Antibody Fv variants against a bacterial transporter

The target was a bacterial protein annotated as a transporter: MEQQSKDPLHGKRLDAILEELVEYYNGFEKLGEQINIKCFTDNPSISSSLKFLRKTPWARTKVESLYLFVLRQKKRDKGN

The starting Fv, with heavy chain (HC) and light chain (LC) each numbered sequentially: VH: QITLKESGPTLVKPTQTLTLTCTFSGFSLSERGVGVSWIRQPPGKALEWLASIWSEDYLSYNPSLKSRLTVTKDTSKNQVVLTMTNMDPVDTATYYCARMVVLYFIYWGQGTLVTVSS VL: DIQMTQSPSSLSTSVGDRVTITCRASQDISIFLAWYQQKPGKAPKLLIYDIDPLQSGVASRFSGSGSGTDFTFTISSLQPEDVATYFCQQYNSIILTFGQGTKLEIK

All structures and effects on binding were computed rather than measured, each outcome reflecting how a predicted interface was rated.

Round 1. The change HC I106N replaced an isoleucine in CDR-H3 that had no consistent contact with the target. Scoring of the predicted complex placed the variant far above the starting design, and it became the parent sequence. The asparagine made no lasting contact either, so the contacts did not explain the gain. An indirect effect on the shape of the loop or the pairing of the chains was one possibility.

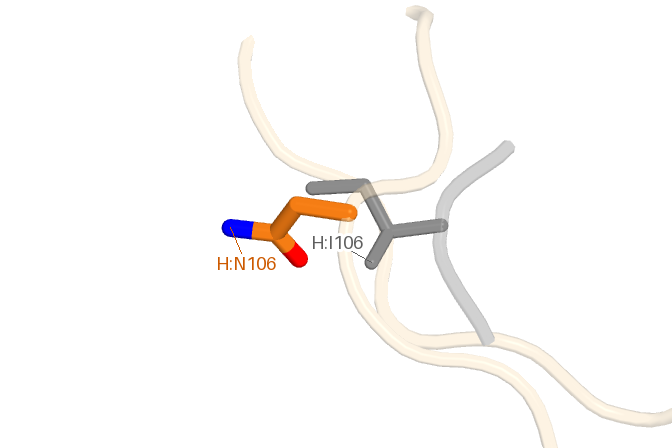
HC I106N, with the old side chain gray and the new one orange; target residues, blue in close-ups, are too distant to appear here. Dashes in these pictures mark polar contacts in a single prediction; only those that persist from model to model count as bonds in the text.

Round 2. LC N92Q lengthened a CDR-L3 residue that had used only its backbone to hydrogen-bond to target K62. Compared with the parent sequence, the variant was predicted to bind tighter, and the change was kept. The glutamine preserved that bond and added side-chain hydrogen bonds to target N36 and K62 and to the backbone of target Q34. The backbone of neighboring LC Y91 also bonded to target K62. The extra methylene probably brought the amide within reach of polar partners too distant for asparagine.

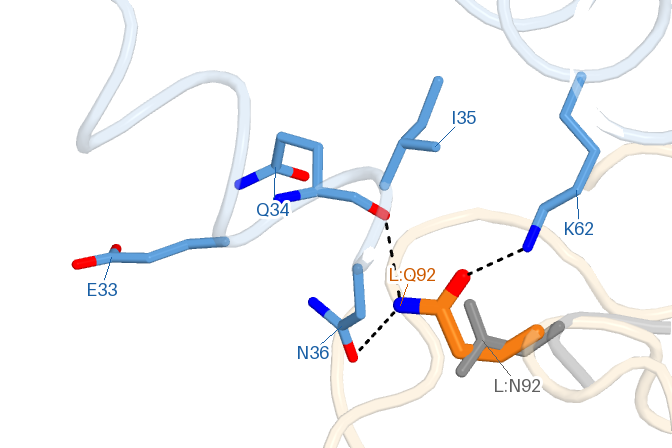
LC N92Q with target E33, Q34, I35, N36 and K62.

Round 3. HC Y58I, in CDR-H2, replaced a tyrosine that lay against target P57 and W58 and hydrogen-bonded to the latter. With this change, modelled binding appeared greatly diminished, and the tyrosine was retained. Isoleucine still touched target P57 but no longer engaged target W58. A short aliphatic side chain apparently could not stand in for a broad ring with a polar tip.

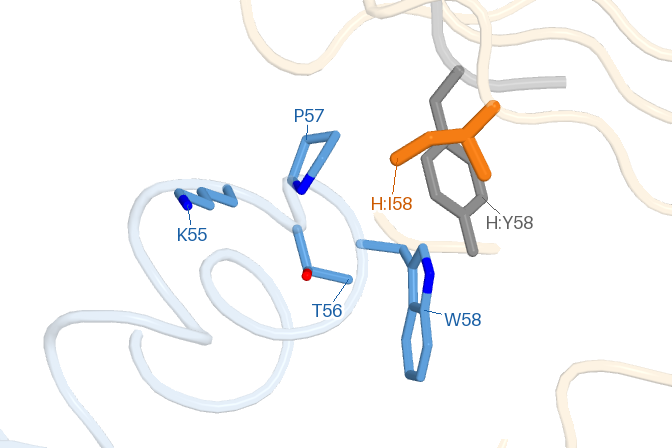
HC Y58I with target K55, T56, P57 and W58.

Round 4. HC V102H altered a CDR-H3 valine that rested on target T61 and K62. Set against the parent sequence, the variant was a stronger predicted binder and was carried forward. Histidine stayed against target T61 and hydrogen-bonded to its backbone and to target S65, while the bond from LC Y91 to target K62 disappeared. The gain may have reflected the new polar contacts, or simply the removal of a β-branched residue ill suited to this part of the loop.

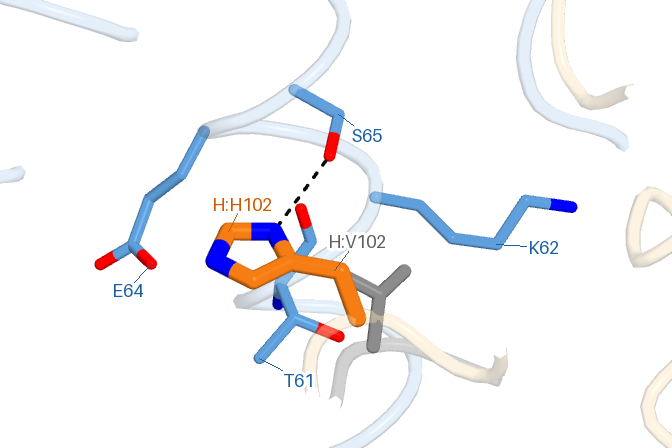
HC V102H with target T61, K62, E64 and S65.

Round 5. LC S30L replaced a CDR-L1 serine that both touched and hydrogen-bonded to target Q34. Its effect was to reduce predicted binding sharply, and the parent sequence stood. Leucine remained against target Q34 without the hydrogen bond, and LC Q92 lost its bonds to target N36 and the backbone of target Q34. The larger, nonpolar side chain seemed to disturb a polar network extending beyond its own position.

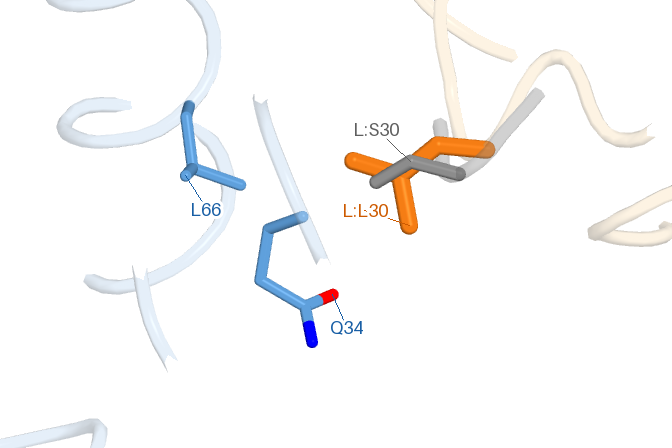
LC S30L with target Q34 and L66.

Round 6. LC I31R, also in CDR-L1, replaced an isoleucine nestled against target L66 and F69. The computed ranking put the variant far below the parent sequence, and it was dropped. The arginine could not be placed reliably, so its contacts were unknown. A long, charged side chain was presumably a poor match for this hydrophobic patch of helix.

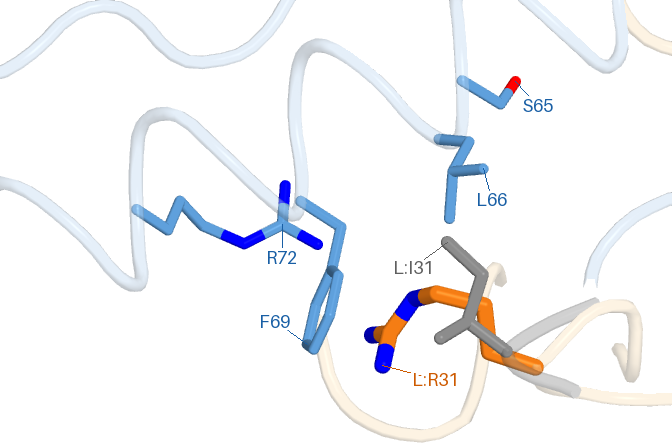
LC I31R with target S65, L66, F69 and R72.

Round 7. LC Y91T shortened a CDR-L3 residue that only grazed target K62. Variant and parent sequence were predicted to bind about equally, and the change was not adopted. The threonine formed a backbone hydrogen bond to target K62. The aromatic ring probably contributed little directly, and regaining this bond brought no evident net benefit.

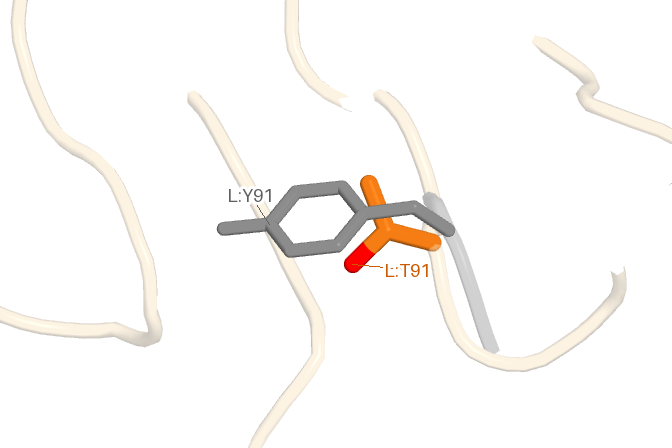
LC Y91T, with no target residue near enough to be drawn.

Round 8. LC P53S exchanged a CDR-L2 proline that lay against target R72. In the presence of serine, computed binding appeared much weaker, so the proline stayed. The serine hydrogen-bonded to target R72, but LC D50 lost its bond to target S65. Proline restricts the backbone and may have held the loop in a useful shape, a service that a new hydrogen bond did not replace.

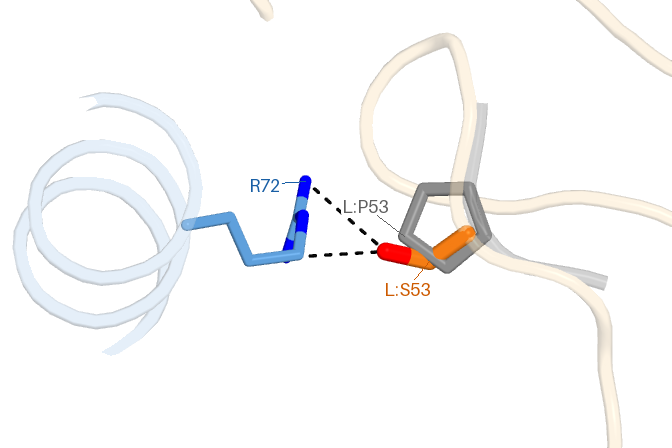
LC P53S with target R72.

Round 9. LC D50Y replaced the CDR-L2 aspartate that hydrogen-bonded through its side chain to target S65 and through its backbone to target R72. Beside the parent sequence, the variant was a far weaker predicted binder and was set aside. Tyrosine leaned on target F69 but made neither bond, and LC Q92 lost its bond to target N36. Aromatic packing apparently could not compensate for a compact carboxylate that accepted a hydrogen bond near a positively charged part of the target.

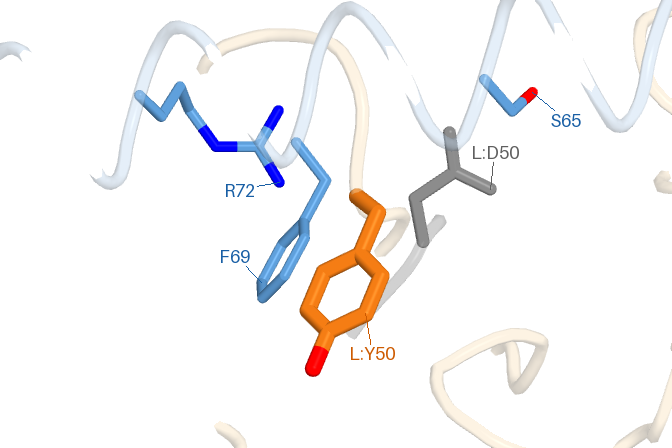
LC D50Y with target S65, F69 and R72.

Round 10. LC I31V trimmed one carbon from the isoleucine that contacted target L66 and F69. The change lowered predicted binding and was not kept. Valine touched the same target residues, although the bond from LC Q92 to target N36 was lost. It probably filled the hydrophobic patch less completely, while its nonpolar character may explain why the penalty was milder than with arginine.

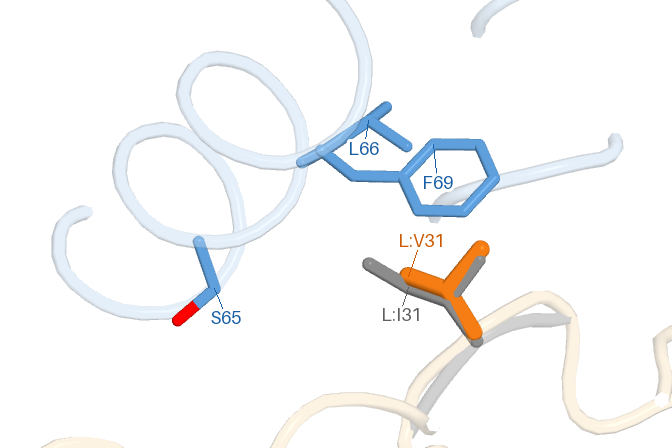
LC I31V with target S65, L66 and F69.

Round 11. LC S30N put an amide in place of the serine hydroxyl that lay against target Q34 and hydrogen-bonded to it. The prediction placed this variant below the parent sequence, which was retained. Asparagine kept both kinds of contact, but LC Q92 again lost its bond to target N36. Taken with the larger penalty for leucine, this suggested that the position needed small size as well as polarity.

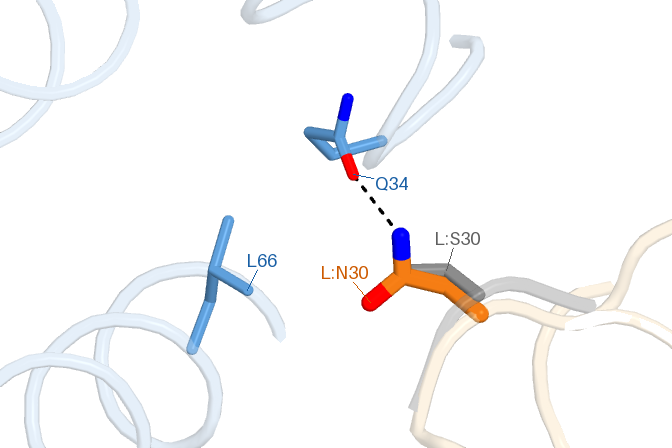
LC S30N with target Q34 and L66.

Round 12. HC L103F enlarged a CDR-H3 leucine seated against target W58 and K62. Relative to the parent sequence, the variant was expected to bind more weakly, and the leucine stayed. Phenylalanine kept the same partners, and LC Y91 regained its backbone bond to target K62. However, HC W54 came away from target P57, and the hydrogen bonds from HC Y58 to target W58 and from LC Q92 to target N36 were lost. The bulkier ring probably nudged the surrounding interface out of alignment.

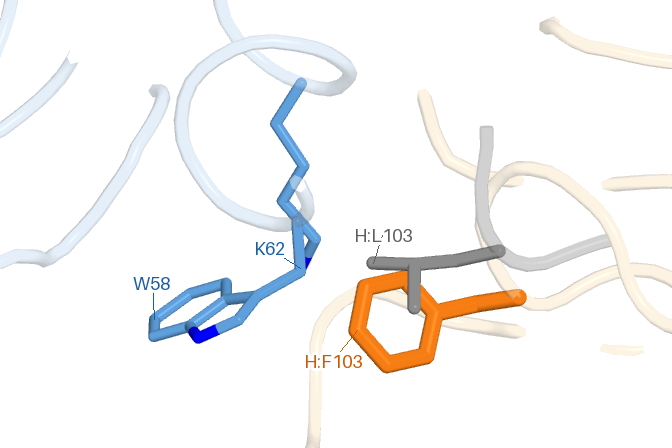
HC L103F with target W58 and K62.

Round 13. HC H102G removed the CDR-H3 side chain that rested on target T61 and hydrogen-bonded to its backbone and to target S65. With glycine present, modelled binding appeared essentially unaffected, and the parent sequence kept its histidine. Glycine only brushed target W58 and T61, so the contacts did not account for the tie. Since both residues fared better than valine had, the earlier gain may have owed more to losing valine than to the bonds made by histidine.

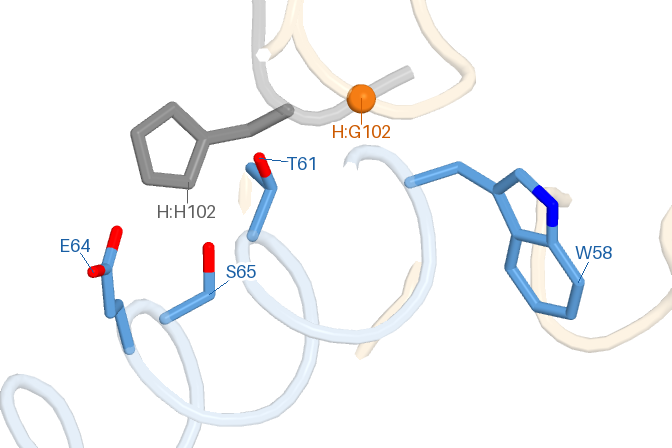
HC H102G with target W58, T61, E64 and S65.

Round 14. LC D50L substituted a nonpolar residue of similar shape for the aspartate that bonded to target S65 and, by its backbone, to target R72. What this did was cut predicted binding severely, and it was discarded. Leucine merely lay against target S65, and the bond from LC Q92 to target N36 disappeared as well. As leucine and tyrosine both carried large penalties, loss of the carboxylate was a likelier cause than bulk alone.

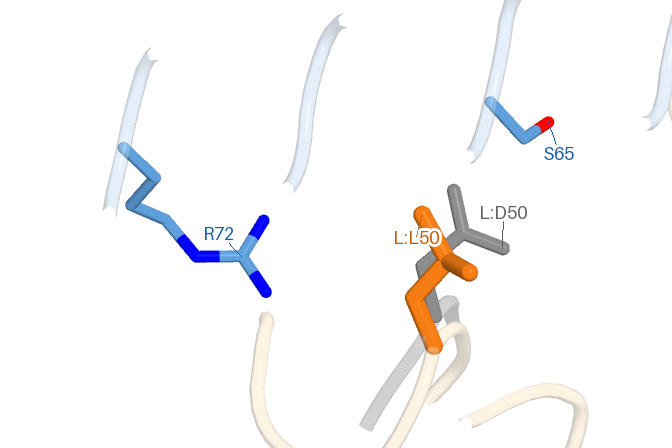
LC D50L with target S65 and R72.

Round 15. LC Q92L replaced the CDR-L3 glutamine that hydrogen-bonded to target N36, K62 and the backbone of Q34. Set against the parent sequence, the variant was a much weaker predicted binder and was not taken forward. Of those bonds, only the one from its own backbone to target K62 survived, and the Fv shifted on the target. The amide probably helped to fix the orientation of the antibody.

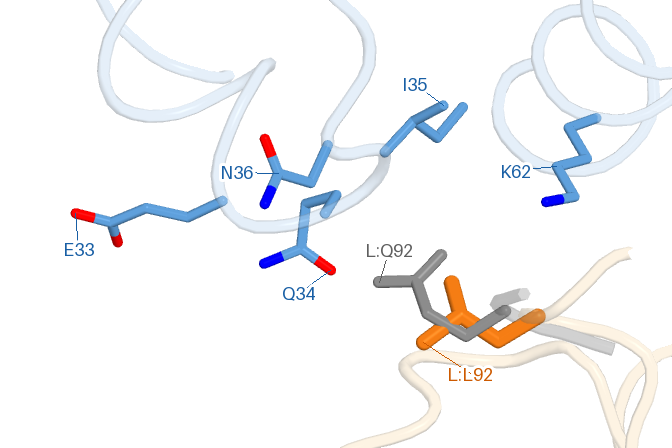
LC Q92L with target E33, Q34, I35, N36 and K62.

The best design combined HC I106N, HC V102H and LC N92Q. Its interface was modelled with confidence, and its predicted binding ranked far above that of the starting design.

Its sequence was: VH: QITLKESGPTLVKPTQTLTLTCTFSGFSLSERGVGVSWIRQPPGKALEWLASIWSEDYLSYNPSLKSRLTVTKDTSKNQVVLTMTNMDPVDTATYYCARMVHLYFNYWGQGTLVTVSS VL: DIQMTQSPSSLSTSVGDRVTITCRASQDISIFLAWYQQKPGKAPKLLIYDIDPLQSGVASRFSGSGSGTDFTFTISSLQPEDVATYFCQQYQSIILTFGQGTKLEIK

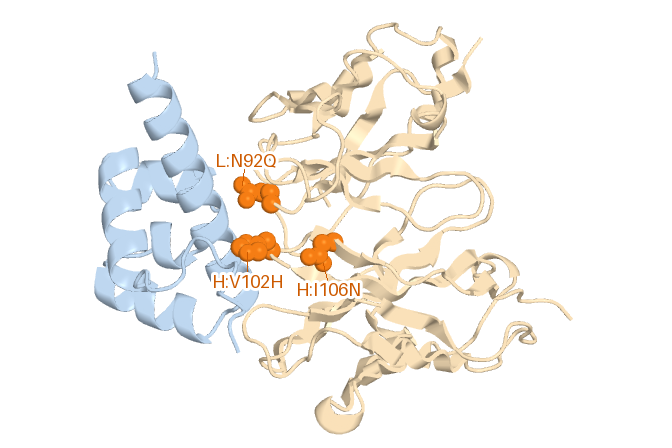
The whole final complex, with the target pale blue, the binder pale orange and the side chains that differ from the start shown as orange spheres.

The predictions favored a binder that matched each patch of this largely helical site in both chemistry and size. At the polar edge formed by target Q34, N36 and K62, they preferred the long amide of glutamine at LC 92, with a small, polar serine at LC 30. The bond from LC Q92 to target N36 vanished in many lower-ranked variants, although its own contribution was never isolated. Near target S65 and R72, they preferred aspartate at LC 50 and a rigid proline at LC 53, alongside an untested salt bridge from LC D52 to target R72.

On the hydrophobic patches, the predictions favored isoleucine at LC 31 against target L66 and F69, tyrosine at HC 58 against target P57 and W58, and leucine at HC 103 against target W58 and K62. HC W54, HC E56, LC F32 and LC I94 supplied further packing but were not varied. HC 102 accepted histidine or glycine, LC 91 accepted tyrosine or threonine, and HC 106 did far better with asparagine than isoleucine despite making no stable target contact. The predictions argued against trading the polar side chains at LC 30, 50 and 92 for hydrophobic ones, placing arginine or a shorter side chain at LC 31, removing the ring at HC 58 or LC 53, and adding bulk at LC 30 or HC 103.